The binder covers a mixed oily and charged surface on SixA, a phosphohistidine phosphatase from Cyclobacteriaceae. This surface is built from helices, with neighbouring strands and loops.

Target sequence: MAESKFLYVLRHAEAKPGIGIKGDFLRELTLEGRKQLDRLLGMLKKMDFKTDLILVSPAIRTLQTSEIIGFGFPSDIRKIVDDIFDAEPQTLIELLNDIKGEIQKVLLIGHNPGISALVSYISGQDYISMKPGMMAIIELQVDDWKMLGGNTGILKEILQ

The starting design is an 82-residue minibinder: MDEEFEARLEVMTFLGASVLFLSAIAKIEKAIEKGASEKILKAKKDYLKELIEILEYIKEKARNPEVKKKAQALIDTGKEYL

Backbone model:
């Protein structure tokens, strides 16, 4: 029987502050941010986490997050996508709607407020505030990414 | 962190900036093709100027000659759209 599709939504871990467009782009993870991801990685290993595709914002903090969490996966499943940077939730939905049907598991690494709104919208829940380094695990209730939208997924777990 | 971390950060920073830069160029080209107003084009070019400043910073800080060379190539290209 066909397996359910999964969407993993991850907010980049705690990052240093930055001023202006250049400063924001260059924000790096803090030491505490890296510890957040080390703890998350431990949990992911225990559940035998796997993903077929990683979509990540070009900001340094999101790229650093993807490098830590994606360690051990082939490098070619990671796609750096400009539209994730400071995205509105509708932009994220449109991006996810374009994913090829054979892809089963997707990790999306992005920014608030867009990813919090996205998780809340897909799961049909009251606003869920995604904290730094937090991952939401969503099981799709539709068989194709093109059908992903409001209340089309079940929030299975939040890891932090 | 060690020298390996800094080398990876340098390449990572260039890759991220490159994605933003190329997207900005494509958006300017599309705007021109569709006959966008001078006001719209100026706003897009102002954003491109910010990205060029980021690339200049990357070029100046980079220790890897390939990163310096590639950053300069993008800077030169971007200036043609200003």
């Amino acid at each position: 029987m066909a397996e359910s599709k999964f969407l993993y939504v991850l907010r980049h871990a705690e990052a240093k502050p930055g001023i202006g467009i250049k400063g924001d782009f260059l924000r790096e993870l803090t030491l505490e941010g890296r510890k957040q991801l080390d703890r998350l990685l431990g949990m992911l290993k225990k559940m035998d986490f796997k993903t077929d595709l990683i979509l990540v914002s070009p900001a340094i903090r999101t790229l650093q997050t993807s490098e830590i969490i994606g360690f051990g996966f082939p490098s070619d499943i990671r796609k750096i996508v400009d539209d994730i940077f400071d995205a509105e939730p509708q932009t994220l939905i449109e991006l996810l709607n374009d994913i090829k049907g054979e892809i089963q598991k997707v990790l999306l690494i992005g920014h608030n407020p867009g990813i919090s709104a996205l998780v809340s919208y897909i799961s049909g829940q009251d606003y869920i505030s995604m904290k730094p380094g937090m991952m939401a695990i969503i099981e799709l209730q539709v068989d194709d990414w093109k059908m992903l939208g409001g209340n089309t997924g079940i929030l299975k777990e939040i890891l932090q | 962190m060690d020298e390996e971390f800094e080398a990876r950060l340098e390449v990572m920073t260039f890759l991220g900036a490159s994605v933003l830069f190329l997207s900005a160029i494509a958006k300017i080209e599309k705007a021109i093709e569709k006959g966008a107003s001078e006001k719209i084009l100026k706003a897009k070019k102002d954003y491109l100027k910010e990205l060029i400043e980021i690339l200049e910073y990357i070029k100046e800080k980079a220790r890897n000659p390939e990163v310096k060379k590639k950053a300069q190539a993008l800077i030169d290209t971007g200036k043609e759209y200003l």

Its first helix lies across the target's F25, P58, I60, L63, E67, I80 and D82, while its second meets the target's I21, K22, F25 and L26. All structures and binding effects here are computed, not measured, and may be mistaken. Every edit is to the binder, and each variant is built on and compared with the current lead, initially the starting design.

Problem: What follows from V to H at position 19 with K to M at position 27, both in the first helix?

Solution: A large predicted loss. V19 rests against target P58, I80 and D82, while K27 only grazes target D82 and D83. The variant has no reliable binding pose. A bulkier, polar histidine may fit poorly, but the two effects cannot be separated.

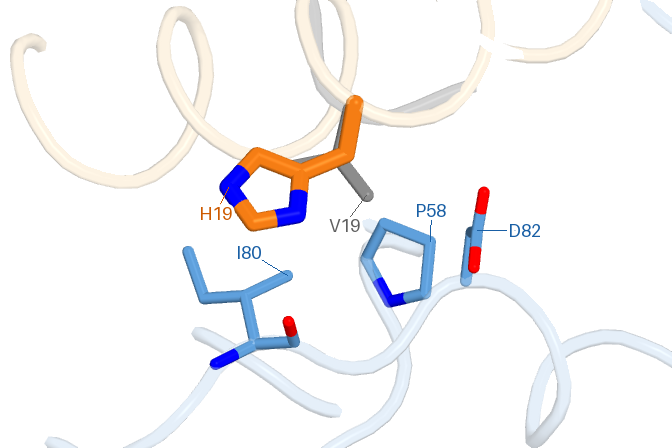
V to H at position 19 near target P58, I80 and D82, with the old side chain gray, the new one orange and target residues blue. Here and below, any dashes link polar atoms that lie close in one sampled model; only those that persist from model to model count as bonds in the text.

Problem: How does E to G at position 50, in the second helix, fare?

Solution: It underperforms in silico. E50 lies against target I21, whereas glycine makes no lasting contact. Losing that packing, along with glycine's tendency to loosen helices, may explain the drop.

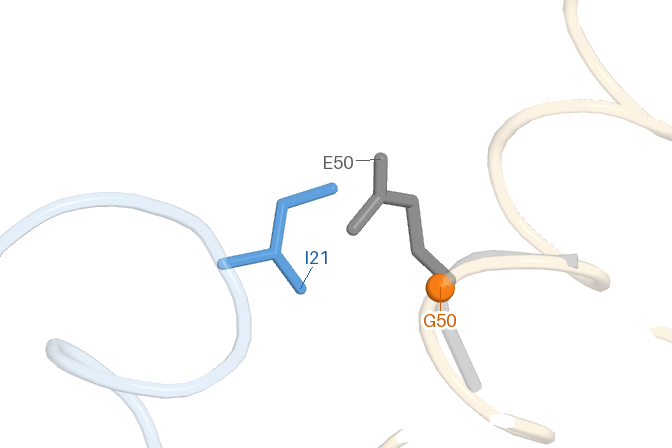
E to G at position 50, beside target I21.

Problem: What about A to M at position 17 with S to K at position 23?

Solution: The pair is predicted to be severely damaging. In the first helix, A17 sits against target F25 and S23 hydrogen-bonds to target D82. No dependable pose remains. Lysine could complement aspartate's charge, but either longer side chain may be too big here.

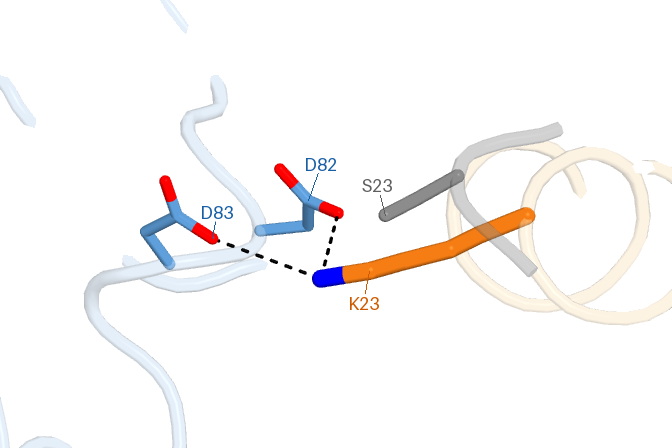
S to K at position 23, with target D82 and D83.

Problem: What comes of R to N at position 8 with G to A at position 16?

Solution: This variant scores far below the current lead. R8 forms a salt bridge with target E67, and G16, further along the first helix, lightly touches target F25, P58 and L63. The new pose is uncertain. Neutral asparagine cannot form that bridge, and alanine's methyl may crowd a close approach; either could be responsible.

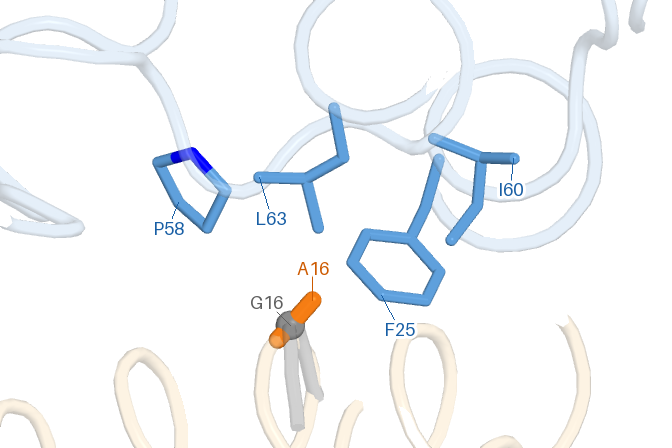
G to A at position 16, among target F25, P58, I60 and L63.

Problem: How does I to V at position 54, in the second helix, compare?

Solution: It is predicted to impair binding greatly. Both residues pack against target K22 and F25, so the contacts do not explain the result. Valine, one carbon smaller, may fill the space less well.

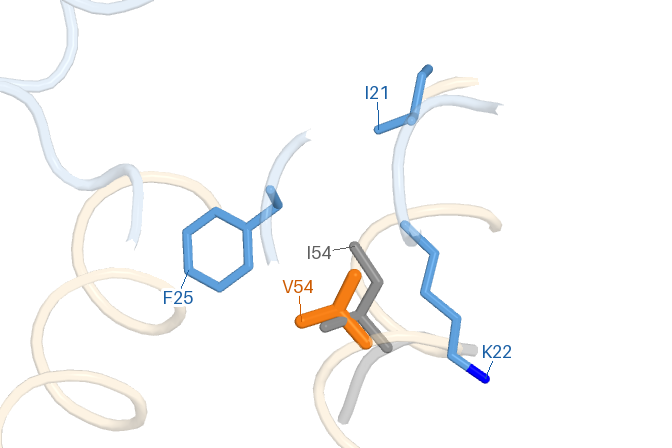
I to V at position 54, near target I21, K22 and F25.

Problem: What follows from M to R at position 12 with L to M at position 15?

Solution: A predicted loss. In the first helix, M12 lies against target L63, Q64 and E67. Arginine makes a salt bridge to E67 but leaves the other two and nears the positive target R78. M15 packs more closely on target I80 than leucine does, and binder F5 reaches target E67 and I68. Charge repulsion may outweigh these additions.

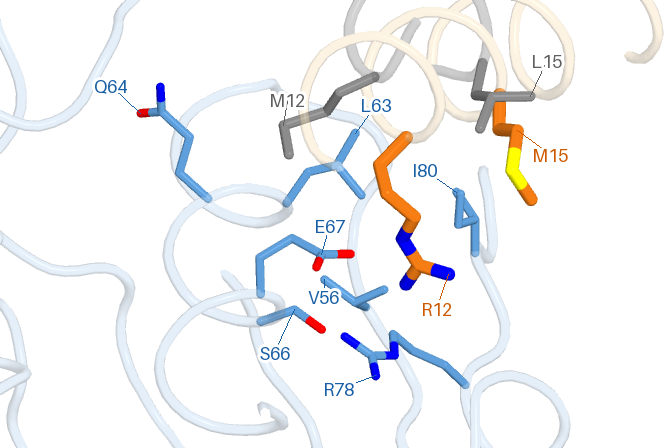
M to R at position 12 and L to M at position 15, near target L63, E67, R78 and I80.

Problem: How does V to Y at position 19 fare?

Solution: It underperforms badly in silico. Valine's fit against target P58, I80 and D82 gives way to no trustworthy pose. This lone edit suggests that the site has little room for a ring, consistent with the histidine variant.

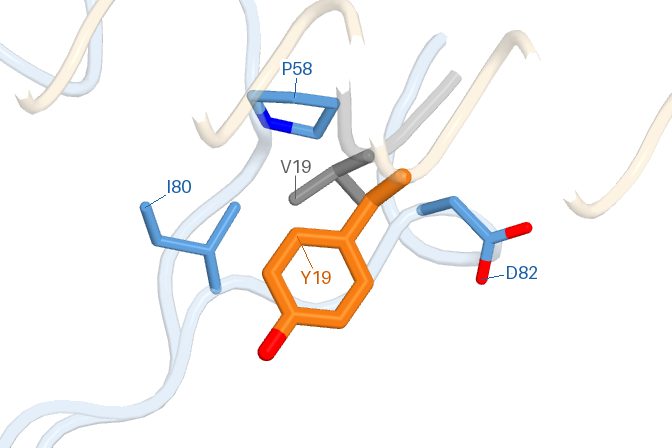
V to Y at position 19, facing target P58, I80 and D82.

Problem: What about M to K at position 1 with K to F at position 27?

Solution: The predicted loss is large. M1, in the binder's opening loop, brushes target R34, and lysine loses that touch. F27 still skims target D82 but no longer D83. Such faint contacts explain little, though losing a positive charge near two aspartates may contribute.

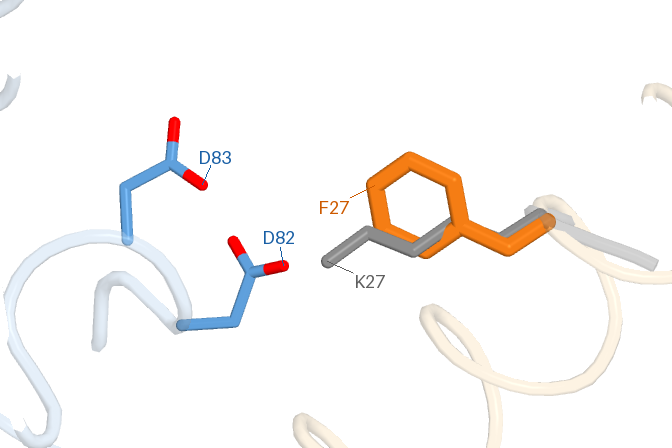
K to F at position 27, near target D82 and D83.

Problem: What comes of R to K at position 8 with S to M at position 23?

Solution: Together they are predicted to impair binding severely. R8 pairs with target E67 and S23 with target D82, but the variant cannot be placed with confidence. Lysine keeps the charge with less reach, while methionine adds bulk. Neither is tested alone.

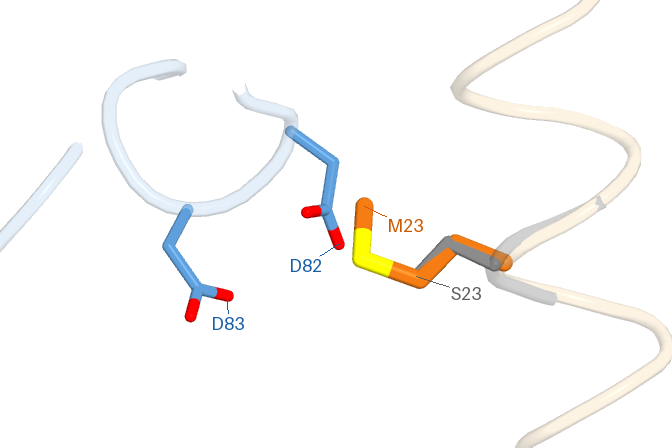
S to M at position 23, overlaid on the current lead's pose near target D82 and D83.

Problem: How does S to F at position 23 compare?

Solution: It scores far below the current lead. Serine nestles against target D82 and hydrogen-bonds to it; with phenylalanine, no convincing pose emerges. A large oily ring probably crowds the aspartate.

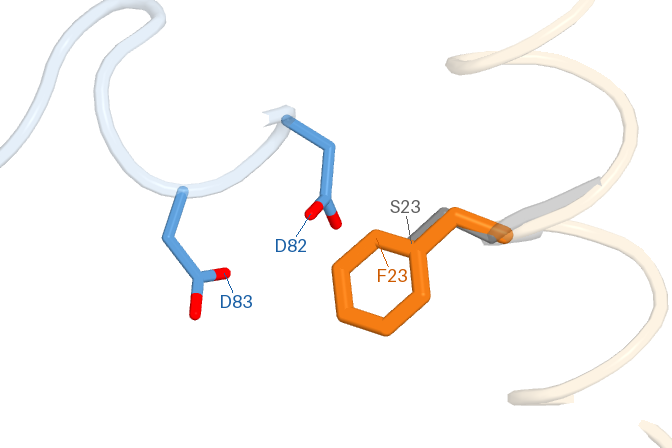
S to F at position 23, overlaid on the current lead's pose near target D82 and D83.

Problem: What follows from L to M at position 9, in the first helix?

Solution: A predicted gain, and this variant becomes the current lead. Leucine touches target E28, whereas methionine lies across target L63, Q64 and E67. Binder F5 also gains target I68, and R8 gains target F71. The flexible, unbranched chain may let this end of the helix settle more snugly.

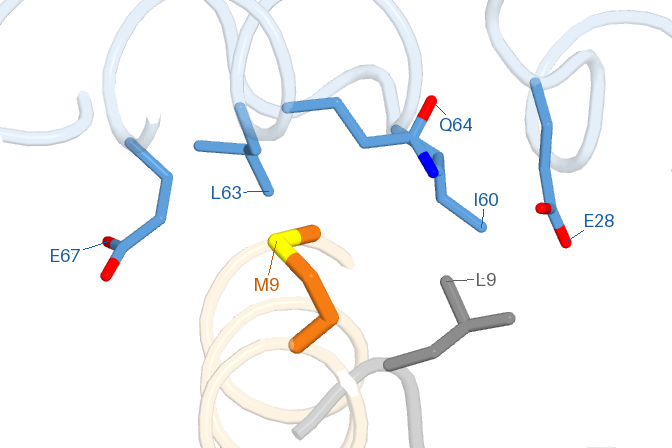
L to M at position 9, with target E28, L63, Q64 and E67.

Problem: What about R to L at position 8 with E to D at position 53?

Solution: The pair underperforms in silico. Leucine still touches target E67 but gives up arginine's salt bridge and its packing on target F71. In the second helix, D53 turns a glancing contact with target K22 into a salt bridge, which apparently does not compensate.

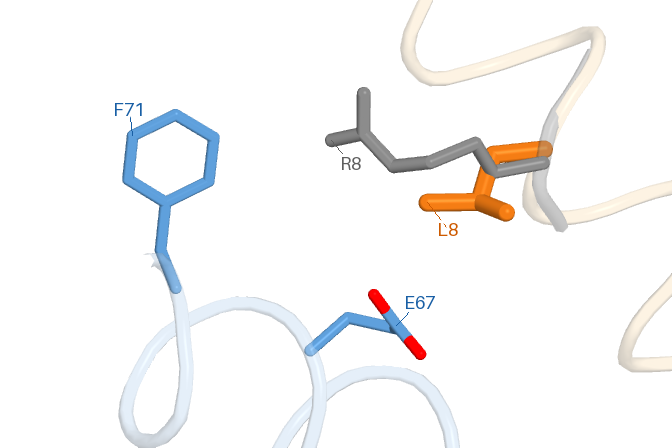
R to L at position 8, beside target E67 and F71.

Problem: What comes of F to Y at position 5 with S to R at position 23?

Solution: A large predicted loss. Y5, early in the first helix, trades packing on target I68 for E67 and a hydrogen bond to target R34. R23 hydrogen-bonds to the backbone of target D82. Binder M12, L15 and V19 gain packing on target R78, I80 and P58 respectively, while R8 loses target F71. The helix may be shifting unfavourably, though which edit matters is unclear.

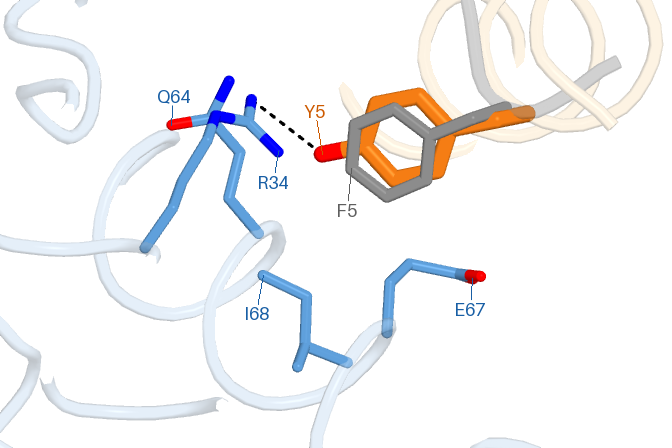
F to Y at position 5, near target R34, Q64, E67 and I68.

Problem: How does E to G at position 50 fare now that M9 is present?

Solution: It scores below the current lead. Glutamate's packing on target I21 fades to a faint touch, although binder M12 gains target R78. As before, a side chain here seems useful.

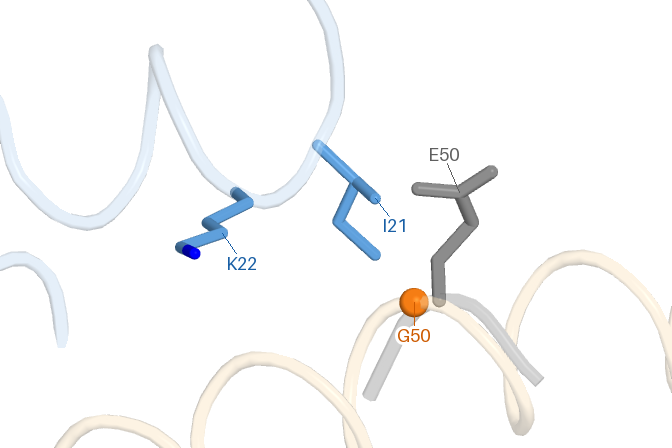
E to G at position 50, near target I21 and K22.

Problem: What about S to A at position 23?

Solution: It is predicted to be tolerated, with essentially no change, and the current lead keeps serine. Alanine loses the hydrogen bond to target D82 but still packs there, and binder M12 gains target R78. Small size seems to matter more than the bond.

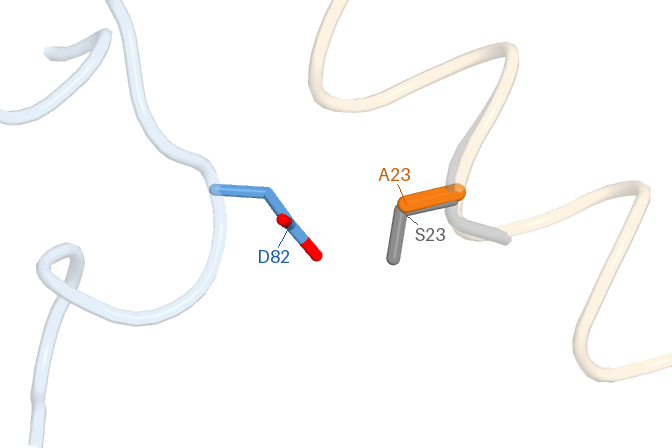
S to A at position 23, beside target D82.

Problem: How does S to T at position 23 compare?

Solution: It is predicted to impair binding. Threonine keeps both the hydrogen bond and the packing with target D82, so the contacts offer no explanation. Its extra methyl may crowd the site, or its branching may suit the helix less.

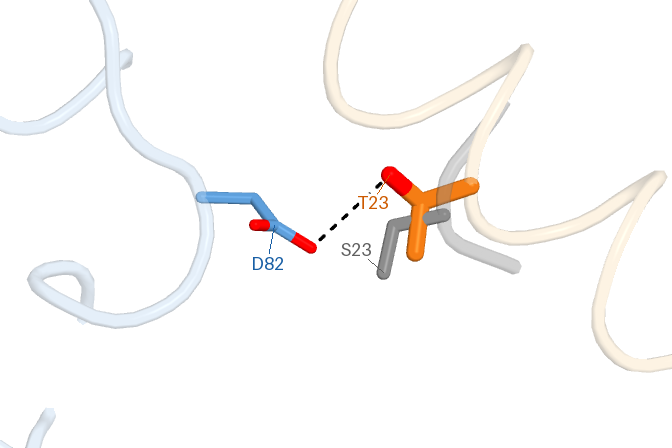
S to T at position 23, beside target D82.

Problem: What follows from V to I at position 19 with E to P at position 53?

Solution: The variant scores far below the current lead. I19 keeps valine's contacts with target I80 and D82, and P53, like glutamate, grazes target K22. However, binder R8 loses target F71 and E50 loses target I21. Proline may distort the second helix, but isoleucine could also contribute.

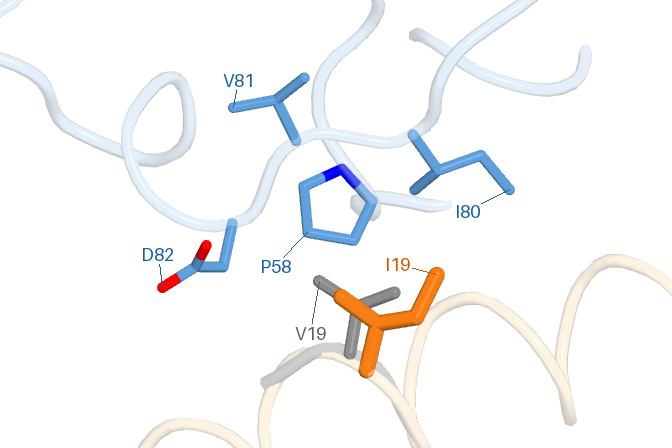
V to I at position 19, near target P58, I80, V81 and D82.

Problem: What comes of M to L at position 12 with L to Q at position 15?

Solution: The pair outperforms in silico and becomes the current lead. With M9 present, M12 only brushes target L63, R78 and I80. Leucine packs against target E67 and R78, plausibly along their carbon chains, without adding charge. Q15, like the leucine it replaces, just skims target I80, and may suit an exposed edge. Neither edit can take sole credit.

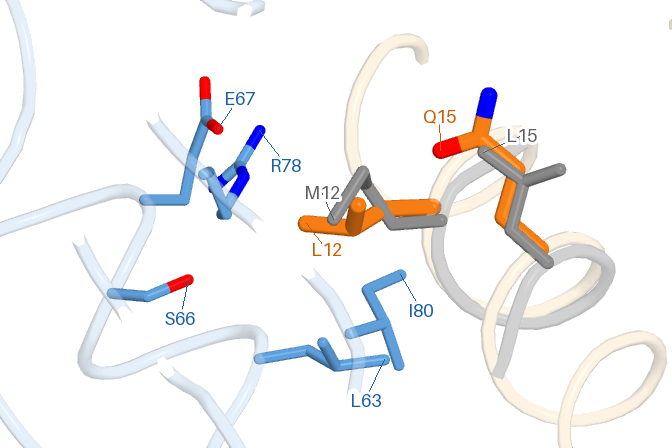
M to L at position 12 and L to Q at position 15, near target L63, E67, R78 and I80.

The best design overall carries M9, L12 and Q15, scores above the starting design and has a confidently predicted interface: MDEEFEARMEVLTFQGASVLFLSAIAKIEKAIEKGASEKILKAKKDYLKELIEILEYIKEKARNPEVKKKAQALIDTGKEYL

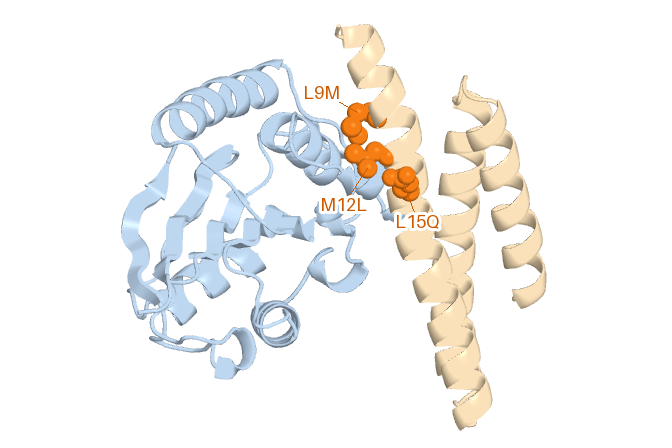
The final complex, with the target pale blue, the binder pale orange and side chains that differ from the start as orange spheres.

Against this target, the predictions favor a first helix that lays hydrophobic side chains around target E67: binder F5 against R34 and I68, flexible M9 across L63 and Q64, and L12, paired with Q15, against R78. They also favor keeping R8, which bridges to target E67 and rests on F71, although its replacements are only tested alongside other edits.

Further along, the preference is for compact residues: valine at 19 against target I80 and D82, and serine or alanine at 23 against D82. Binder T13 meets target I60, while A17 and L20 cover target F25, though none is tested alone. In the second helix, the predictions favor I54 against target K22 and F25 and E50 against I21, flanked by the untested Y47 and Y57.

They argue against rings at 19, anything larger than serine at 23, glycine at 50 and valine at 54, and, less certainly, against positive charge at 12, proline at 53 and removing K27. Close packing appears to count for more here than an added salt bridge or hydrogen bond.